Designing a minibinder for a YdcF family protein

The target is a YdcF family protein from an Alphaproteobacteria bacterium.

Target sequence: MNWLRRLFLLAGLTLGAGFFWFGGMVWFTSTLPQKVQDSRSHTDGIVVLTGGSERIDAALDLLARGRARILLVSGVHQHTNERVLAELSKVTPDLFNCCVELGRAATDTVGNATETAAWVHRKSIKTLRLVTSAYHMPRSLVEFRRLLPHVRIIAHPVFTNSVKINDWWRWPGTTTFLAGEYNKYIISLVRDRFILVPSSNKES

Starting binder: MSRAERKRIAEKMLALTSSDEDDGELRAVIEKFRNSEPDDNAPLDELRALLAEIKATGKSPGYIDEMEGFLNR

Computed backbone of the complex, before any changes:
């Protein structure tokens, strides 16, 4: 008899966890950006997170159109140079030479935020345009706002044809991909709440 | 494909990798390919297998197709 009660409790806990996970998944996808809300405001800087040509192209186009004076490409591999990025993009070498910095320290979203915080401090940036894919924006903002609490961040999502966020339930590949992003988003929230990287509260 | 072509293709692929995904293994395999000799196809075969595996999981759907395009010319 006690064995049957344990099975019912396990089943109920499993179903309850599945229900909350699925409800959170639906909520997460419904809150993903559907469009660029602010495409025109000037910022002191732009940061773009590496991940396909569409992100980099969007950021370089924003820089070329004068939406900021400087650009950081965060998470660049050590063997990626300016020539490779220029070959993948449409901007002039003069723009790269004047205004684009390559950040090579980041290997994850926390690293992107850390690298950007250092750059923001060095360049005295007060307003920042964050360029990344729409599906990644919620997780990016968690990490960036945590490490950059006094910087005004304008989210600038990029929309890819391969991730169909409007109709995600019709596309098993998109569904699987967004579930992964949702799980990583939860992990970022848990880390933000319980296991924080200490923001240095240094005397000076 | 020549040693120079392998390096050029690998550097293009590395430029597309994401710092906000778990691309560490992908980067390591691309590095093996970058440094391989023209007559050694094992790194190329490993890279093609990894790209196919990533596509199957849906982990990084957009730029994985771009990378395969570089390899297939």
């Amino acid at each position: 008899m006690n064995w049957l009660r344990r099975l019912f409790l396990l089943a109920g806990l499993t179903l309850g966890a599945g229900f909350f996970w699925f409800g959170g998944m639906v909520w997460f996808t419904s809150t993903l950006p559907q469009k660029v809300q602010d495409s025109r405001s000037h910022t002191d800087g732009i940061v773009v997170l590496t991940g396909g040509s569409e992100r980099i192209d969007a950021a370089l186009d924003l820089l070329a159109r004068g939406r900021a004076r400087i650009l950081l490409v965060s998470g660049v591999h050590q063997h990626t140079n300016e020539r490779v990025l220029a070959e993948l993009s449409k901007v002039t070498p003069d723009l790269f030479n004047c205004c684009v910095e390559l950040g090579r320290a980041a290997t994850d979203t926390v690293g992107n935020a850390t690298e950007t915080a250092a750059w923001v401090h060095r360049k005295s940036i007060k307003t920042l345009r964050l360029v990344t894919s729409a599906y990644h924006m919620p997780r990016s903002l968690v990490e960036f706002r945590r490490l950059l609490p006094h910087v005004r961040i304008i989210a600038h999502p990029v929309f890819t044809n391969s991730v169909k966020i409007n109709d995600w339930w019709r596309w098993p590949g998109t569904t699987t991909f967004l579930a992964g992003e949702y799980n990583k988003y939860i992990i970022s929230l848990v880390r933000d709440r319980f296991i924080l990287v200490p923001s240095s509260n240094k005397e000076s | 494909m020549s040693r120079a072509e392998r390096k050029r293709i690998a550097e293009k692929m590395l430029a597309l990798t994401s710092s906000d995904e778990d691309d560490g293994e992908l980067r390591a395999v691309i590095e093996k390919f970058r440094n391989s000799e023209p007559d050694d196809n094992a790194p190329l075969d490993e890279l093609r297998a990894l790209l196919a595996e990533i596509k199957a999981t849906g982990k990084s759907p957009g730029y994985i197709d771009e990378m395969e395009g570089f390899l297939n010319r």

Every structure and outcome here is a prediction, and none rests on a binding measurement.

1. Problem: The starting binder is our baseline, the best design so far. What happens with K12R in helix 1 and E21D in helix 2? Solution: The design ranks about the same, so the baseline stays. R12 packs against target V84 and forms a salt bridge with target E87, both of which lysine only grazed. The shorter D21 escapes the like charge of target E181 but gives up a salt bridge to target K184. Gains and losses may cancel.

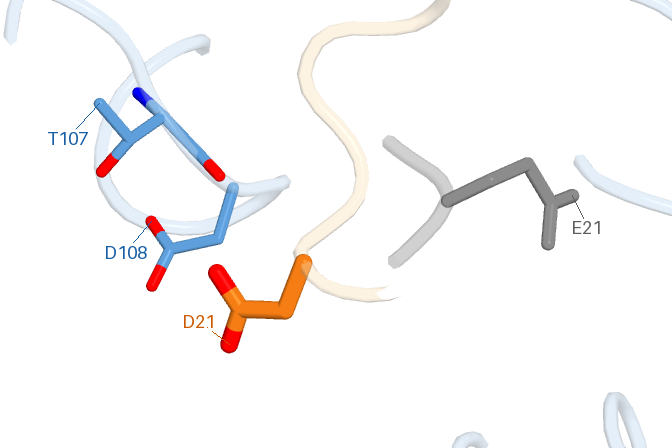
E21D near target T107 and D108, with the old binder laid onto the new pose, the old side chain gray, the new one orange and target residues blue. Only one of the repeated predictions is pictured each time, with dashes for its possible hydrogen bonds; the text goes by what most predictions agree on, which may be fewer bonds.

2. Problem: How does the binder fare with L14I in helix 1 and F70Y in helix 4? Solution: It ranks far worse and is dropped. In the baseline, L14 rests on target H77 and F70 brushes target L88. The model cannot place the new design with confidence, so neither isoleucine's branching nor tyrosine's hydroxyl can be singled out.

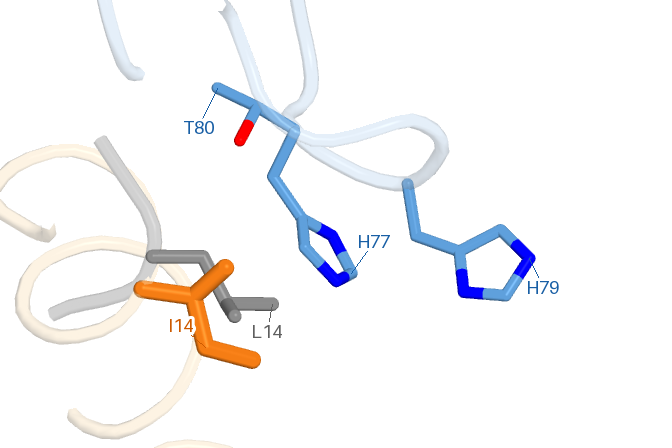
L14I with target H77, H79 and T80.

3. Problem: What does S60N do, in the loop before helix 4? Solution: It ranks better and becomes the baseline. S60 only grazed target F177; now the backbones of N60 and P61 hydrogen-bond to target S162. Asparagine may favor a suitable loop shape, but the contacts explain this only partly, since S60 makes the same bond in design 1 with no overall gain.

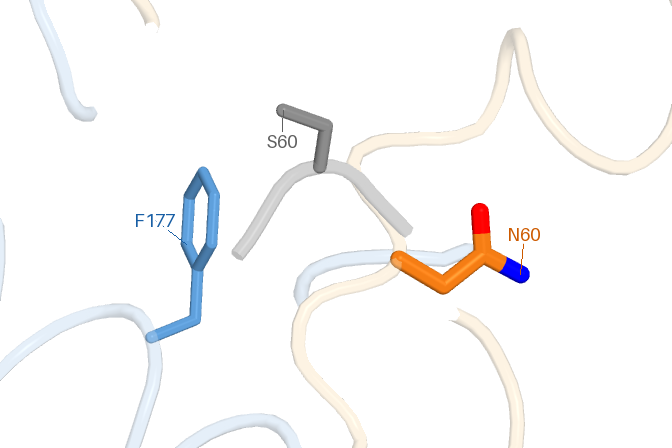
S60N beside target F177.

4. Problem: What follows from L16E in helix 1 together with E31W in helix 2? Solution: By the model, binding is far less likely, and the baseline stands. L16 packed on target G52 and S53 and made a backbone hydrogen bond to that glycine, while E31 hydrogen-bonded to target H79. No reliable pose emerges. Burying a charge or trading a polar partner for a bulky ring could each be responsible.

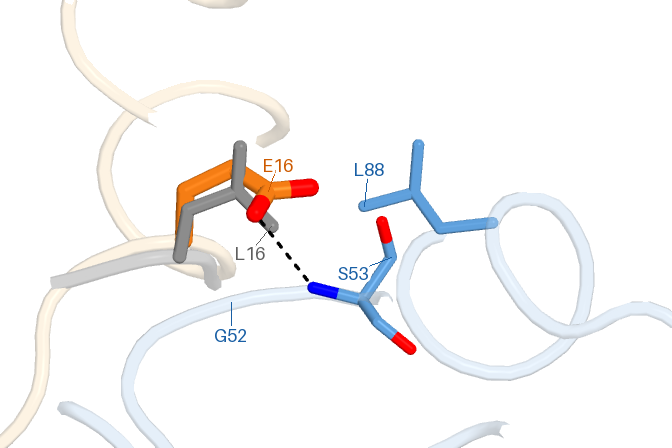
L16E with target G52, S53 and L88.

5. Problem: And what about L16A on its own? Solution: This ranks far worse and is set aside. A16 keeps the backbone bond to target G52 but no longer packs on target G52 and S53, and binder P61 loses its bond to target S162. With just one replacement, we can infer that the backbone bond is not enough and leucine's nonpolar bulk matters.

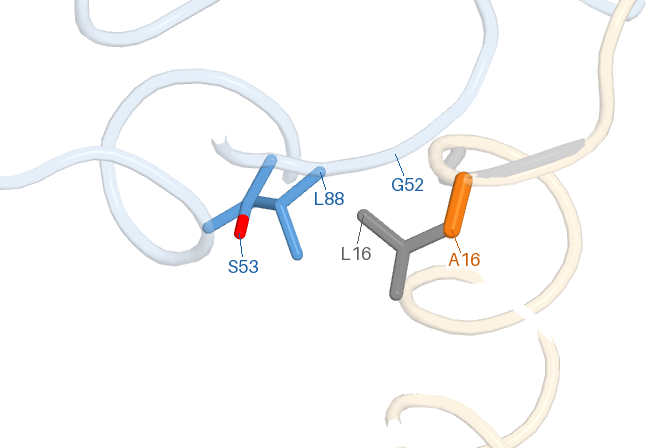
L16A with target G52, S53 and L88.

6. Problem: Where do the loop replacements G58I and N60H leave the design? Solution: Far worse in rank, so neither is kept. Position 58 hardly meets the target before or after, and H60 retains the backbone bond to target S162. However, binder K59 leaves target T176, and P61 loses its bond to target S162. The loop may need glycine's flexibility, asparagine's shape or both.

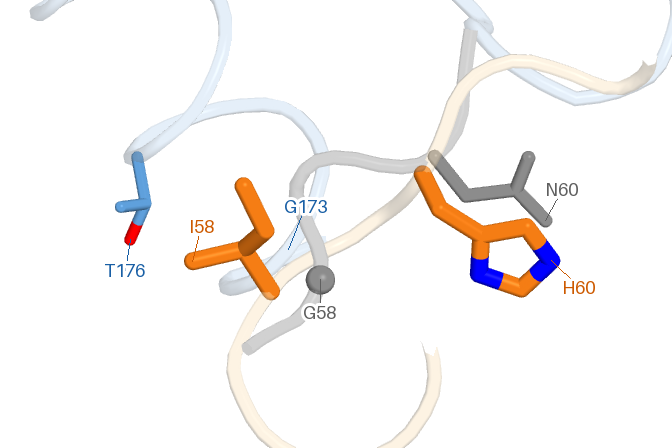
G58I and N60H near target G173 and T176.

7. Problem: What is the effect of K12L in helix 1? Solution: The rank is essentially unchanged, as is the baseline. Lysine lay against target V84, whereas leucine lies against target E87 and L88. Binder L14, A15 and L16 gain packing on target H79, T80 and L88 respectively, while binder E31 stops packing on that histidine. Extra contacts need not mean a better design.

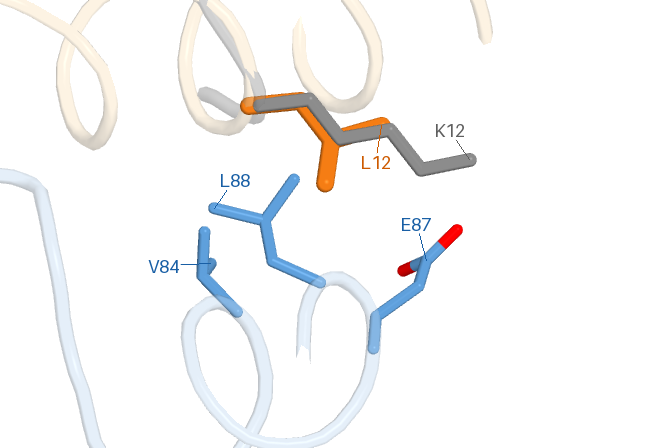
K12L with target V84, E87 and L88.

8. Problem: How do E31L in helix 2 and the loop replacement G62Y compare with the baseline? Solution: The design ranks worse and is discarded. L31 packs on target H77 and H79 but cannot hydrogen-bond to the latter as glutamate did. Y62 leans on target E54, without glycine's backbone bond to target S162. Binder P61 and E66 also lose bonds, to target S162 and the S53 backbone. The new packing seems a poor trade for these polar links.

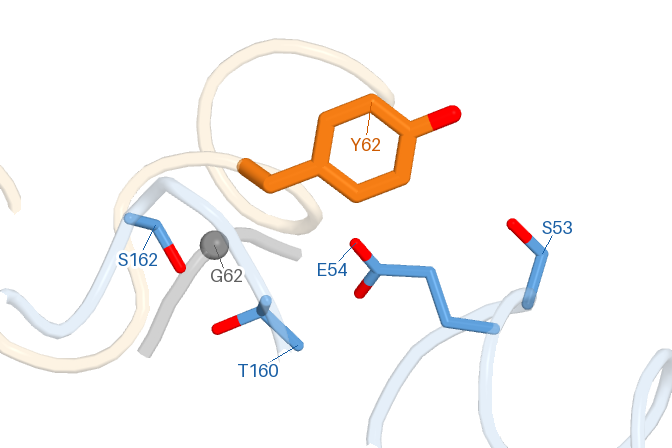
G62Y with target S53, E54, T160 and S162.

9. Problem: What if K12L is paired with R34Y in helix 2? Solution: The model finds this design more likely to bind, and both replacements enter the baseline. L12 moves from target V84 to E87, and its helix gains the packing seen in design 7. Y34 settles on target H79, where arginine had no lasting contact. Since K12L alone was neutral, tyrosine probably makes the difference, perhaps with leucine's help. An aromatic ring is a natural partner for histidine.

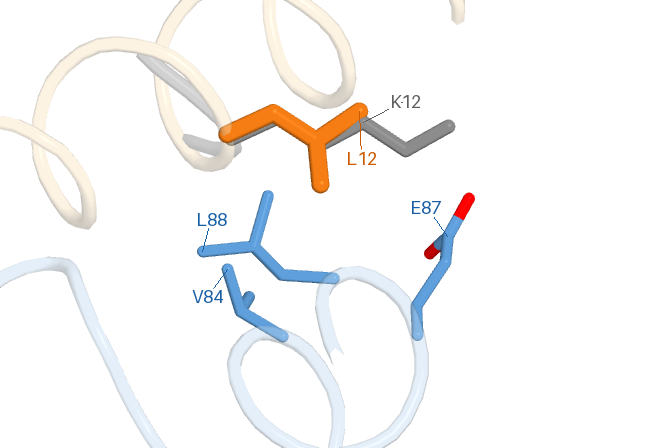
K12L beside target V84, E87 and L88.

10. Problem: How does helix 1 respond to L12F and L14I? Solution: The design ranks worse, and both leucines stay. F12 spreads from target E87 onto V84 and L88, but I14 keeps only target H77 and lets go of H79. Binder R8 loses its salt bridge to target E87, and A15 its backbone bond to target T80. Either replacement might disturb how the helix sits.

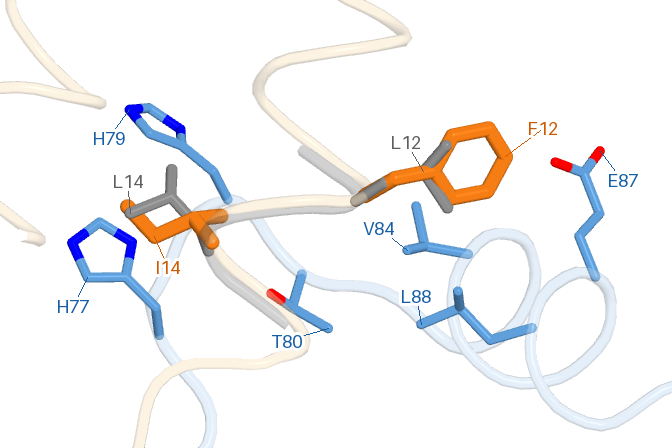
L12F and L14I with target H77, H79, T80, V84, E87 and L88.

11. Problem: What comes of S18Q, in the loop after helix 1, with R27Y in helix 2? Solution: A far worse rank, which leaves the baseline in place. Q18 packs on target T50, G51 and R55 and bonds to that arginine, but loses serine's bond to the T50 backbone. R27 bonded to the backbone of target G75 and lay on target H77; Y27 finds no steady partner. Binder S19 also loses its backbone bond to target D108. A crowded loop or the missing arginine could explain the drop.

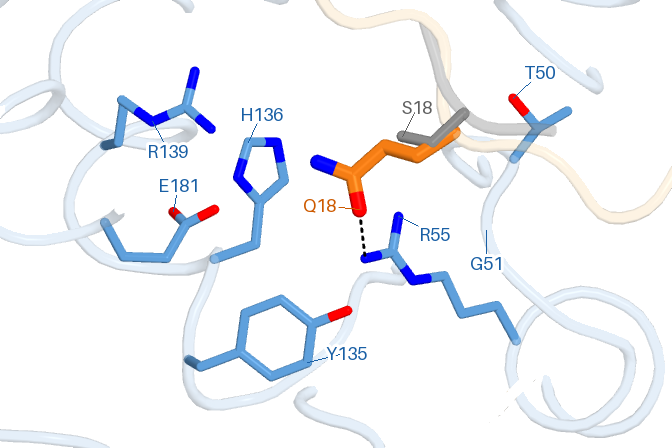
S18Q among target T50, G51, R55, Y135, H136, R139 and E181.

12. Problem: What do E21P and G24R do near the start of helix 2? Solution: Together they rank better and join the baseline. E21 formed salt bridges with target R55 and K184 but sat near the like-charged target E181; P21 packs on target D108 instead. R24 only skims target T107, where glycine had no steady contact. Binder D20 switches from target R55 to R139 and K184, and binder D22 also pairs with K184. Proline suits a helix's first turn and may position these acids, though R24 could contribute too.

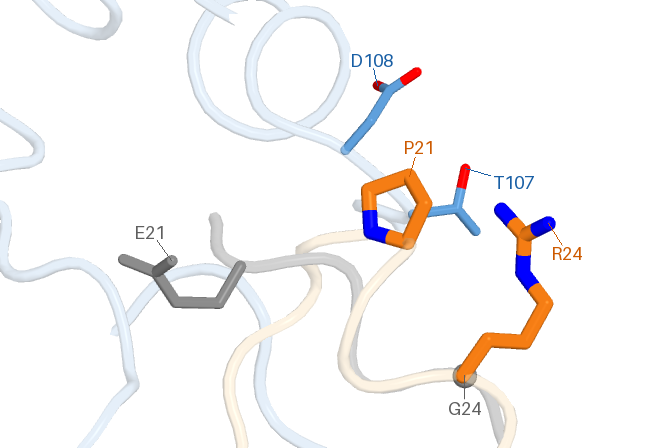
E21P and G24R near target T107 and D108, with the old binder laid onto the new pose.

13. Problem: What happens with the loop replacement D20Y and its neighbor P21V? Solution: The design is predicted to be far less likely to bind and is not kept. Y20 packs on target L49, R55, T109 and H136 and makes hydrogen bonds, but forfeits aspartate's salt bridges to target R139 and K184. V21 leaves target D108, and binder S19 slips off target G75 and A106. This basic patch probably prefers an acid, although losing proline may also hurt.

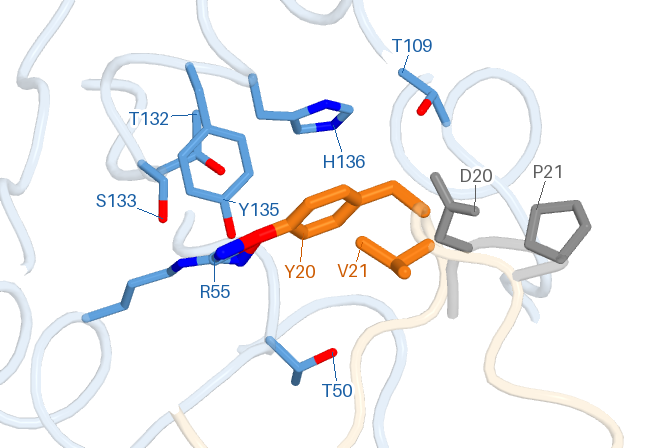
D20Y and P21V with target T50, R55, T109, T132, S133, Y135 and H136.

14. Problem: How do L14Y and A15L in helix 1 fare? Solution: They rank far worse, so the baseline holds. L14 lay across target H77 and H79, and A15 sat against target T80 with a backbone hydrogen bond. The new design has no dependable pose. Both side chains grow, so crowding is plausible, but we cannot tell which is at fault.

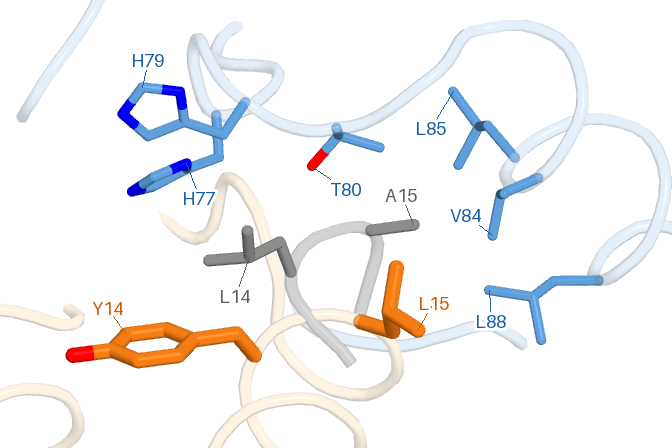
A15L and L14Y with target H77, H79, T80, V84, L85 and L88.

15. Problem: What does P21T alone do to the design? Solution: It ranks worse, and proline is retained. T21 packs on target F177 rather than D108, while binder S19 loses target A106 and binder D20 its salt bridge to target K184. New contacts from binder E11 and S18 do not make up for this. The result suggests that proline's rigid ring helps hold the neighboring loop in place.

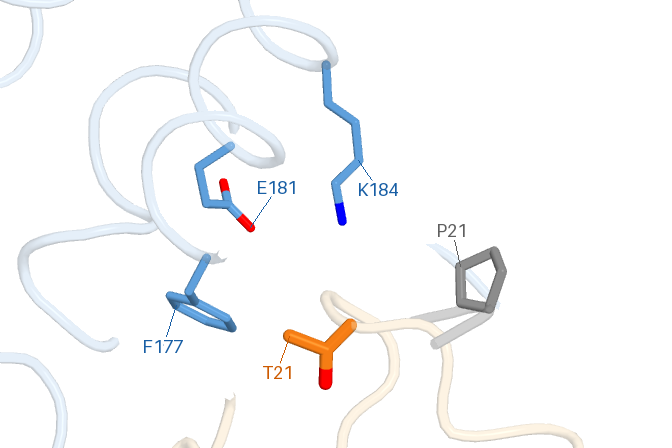
P21T near target F177, E181 and K184, with the old binder laid onto the new pose.

The best overall is design 12, carrying K12L, E21P, G24R, R34Y and S60N. It ranks far better than the start, and its interface is predicted with confidence.

Final binder: MSRAERKRIAELMLALTSSDPDDRELRAVIEKFYNSEPDDNAPLDELRALLAEIKATGKNPGYIDEMEGFLNR

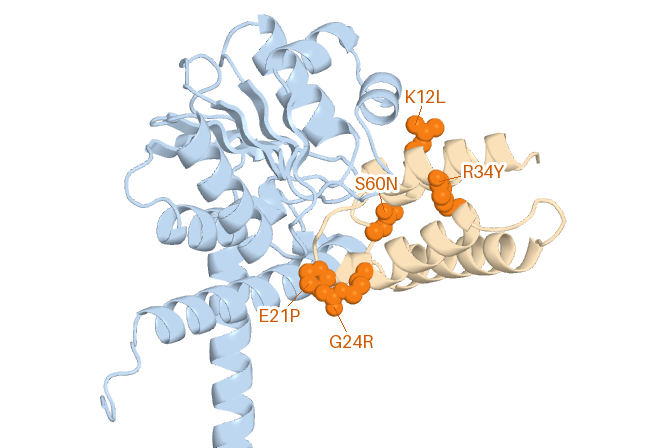
The whole final complex, with the target pale blue, the binder pale orange and side chains that differ from the start as orange spheres.

So what does this target want? In binder helix 1, the predictions favor leucine at 16 against target G52, S53 and L88, leucine at 14 across target H77 and H79, and a small residue at 15 against target T80. Position 12 is more tolerant. In binder helix 2, they favor tyrosine at 34 on target H79 and arginine at 27 reaching the backbone of target G75.

Between these helices, they favor binder S19 fitted against target D108 and N112, and acids at binder 20 and 22 facing the basic patch of target R139 and K184, with proline between them. In the binder's later loop, they favor asparagine at 60 and glycine at 62, beside target S162.

The predictions argue against shrinking binder L16 or replacing P21 with threonine. With less certainty, since those replacements came in pairs, they also discourage enlarging binder positions 14, 15, 18, 58 and 62, or giving up hydrogen bonds and salt bridges for extra packing.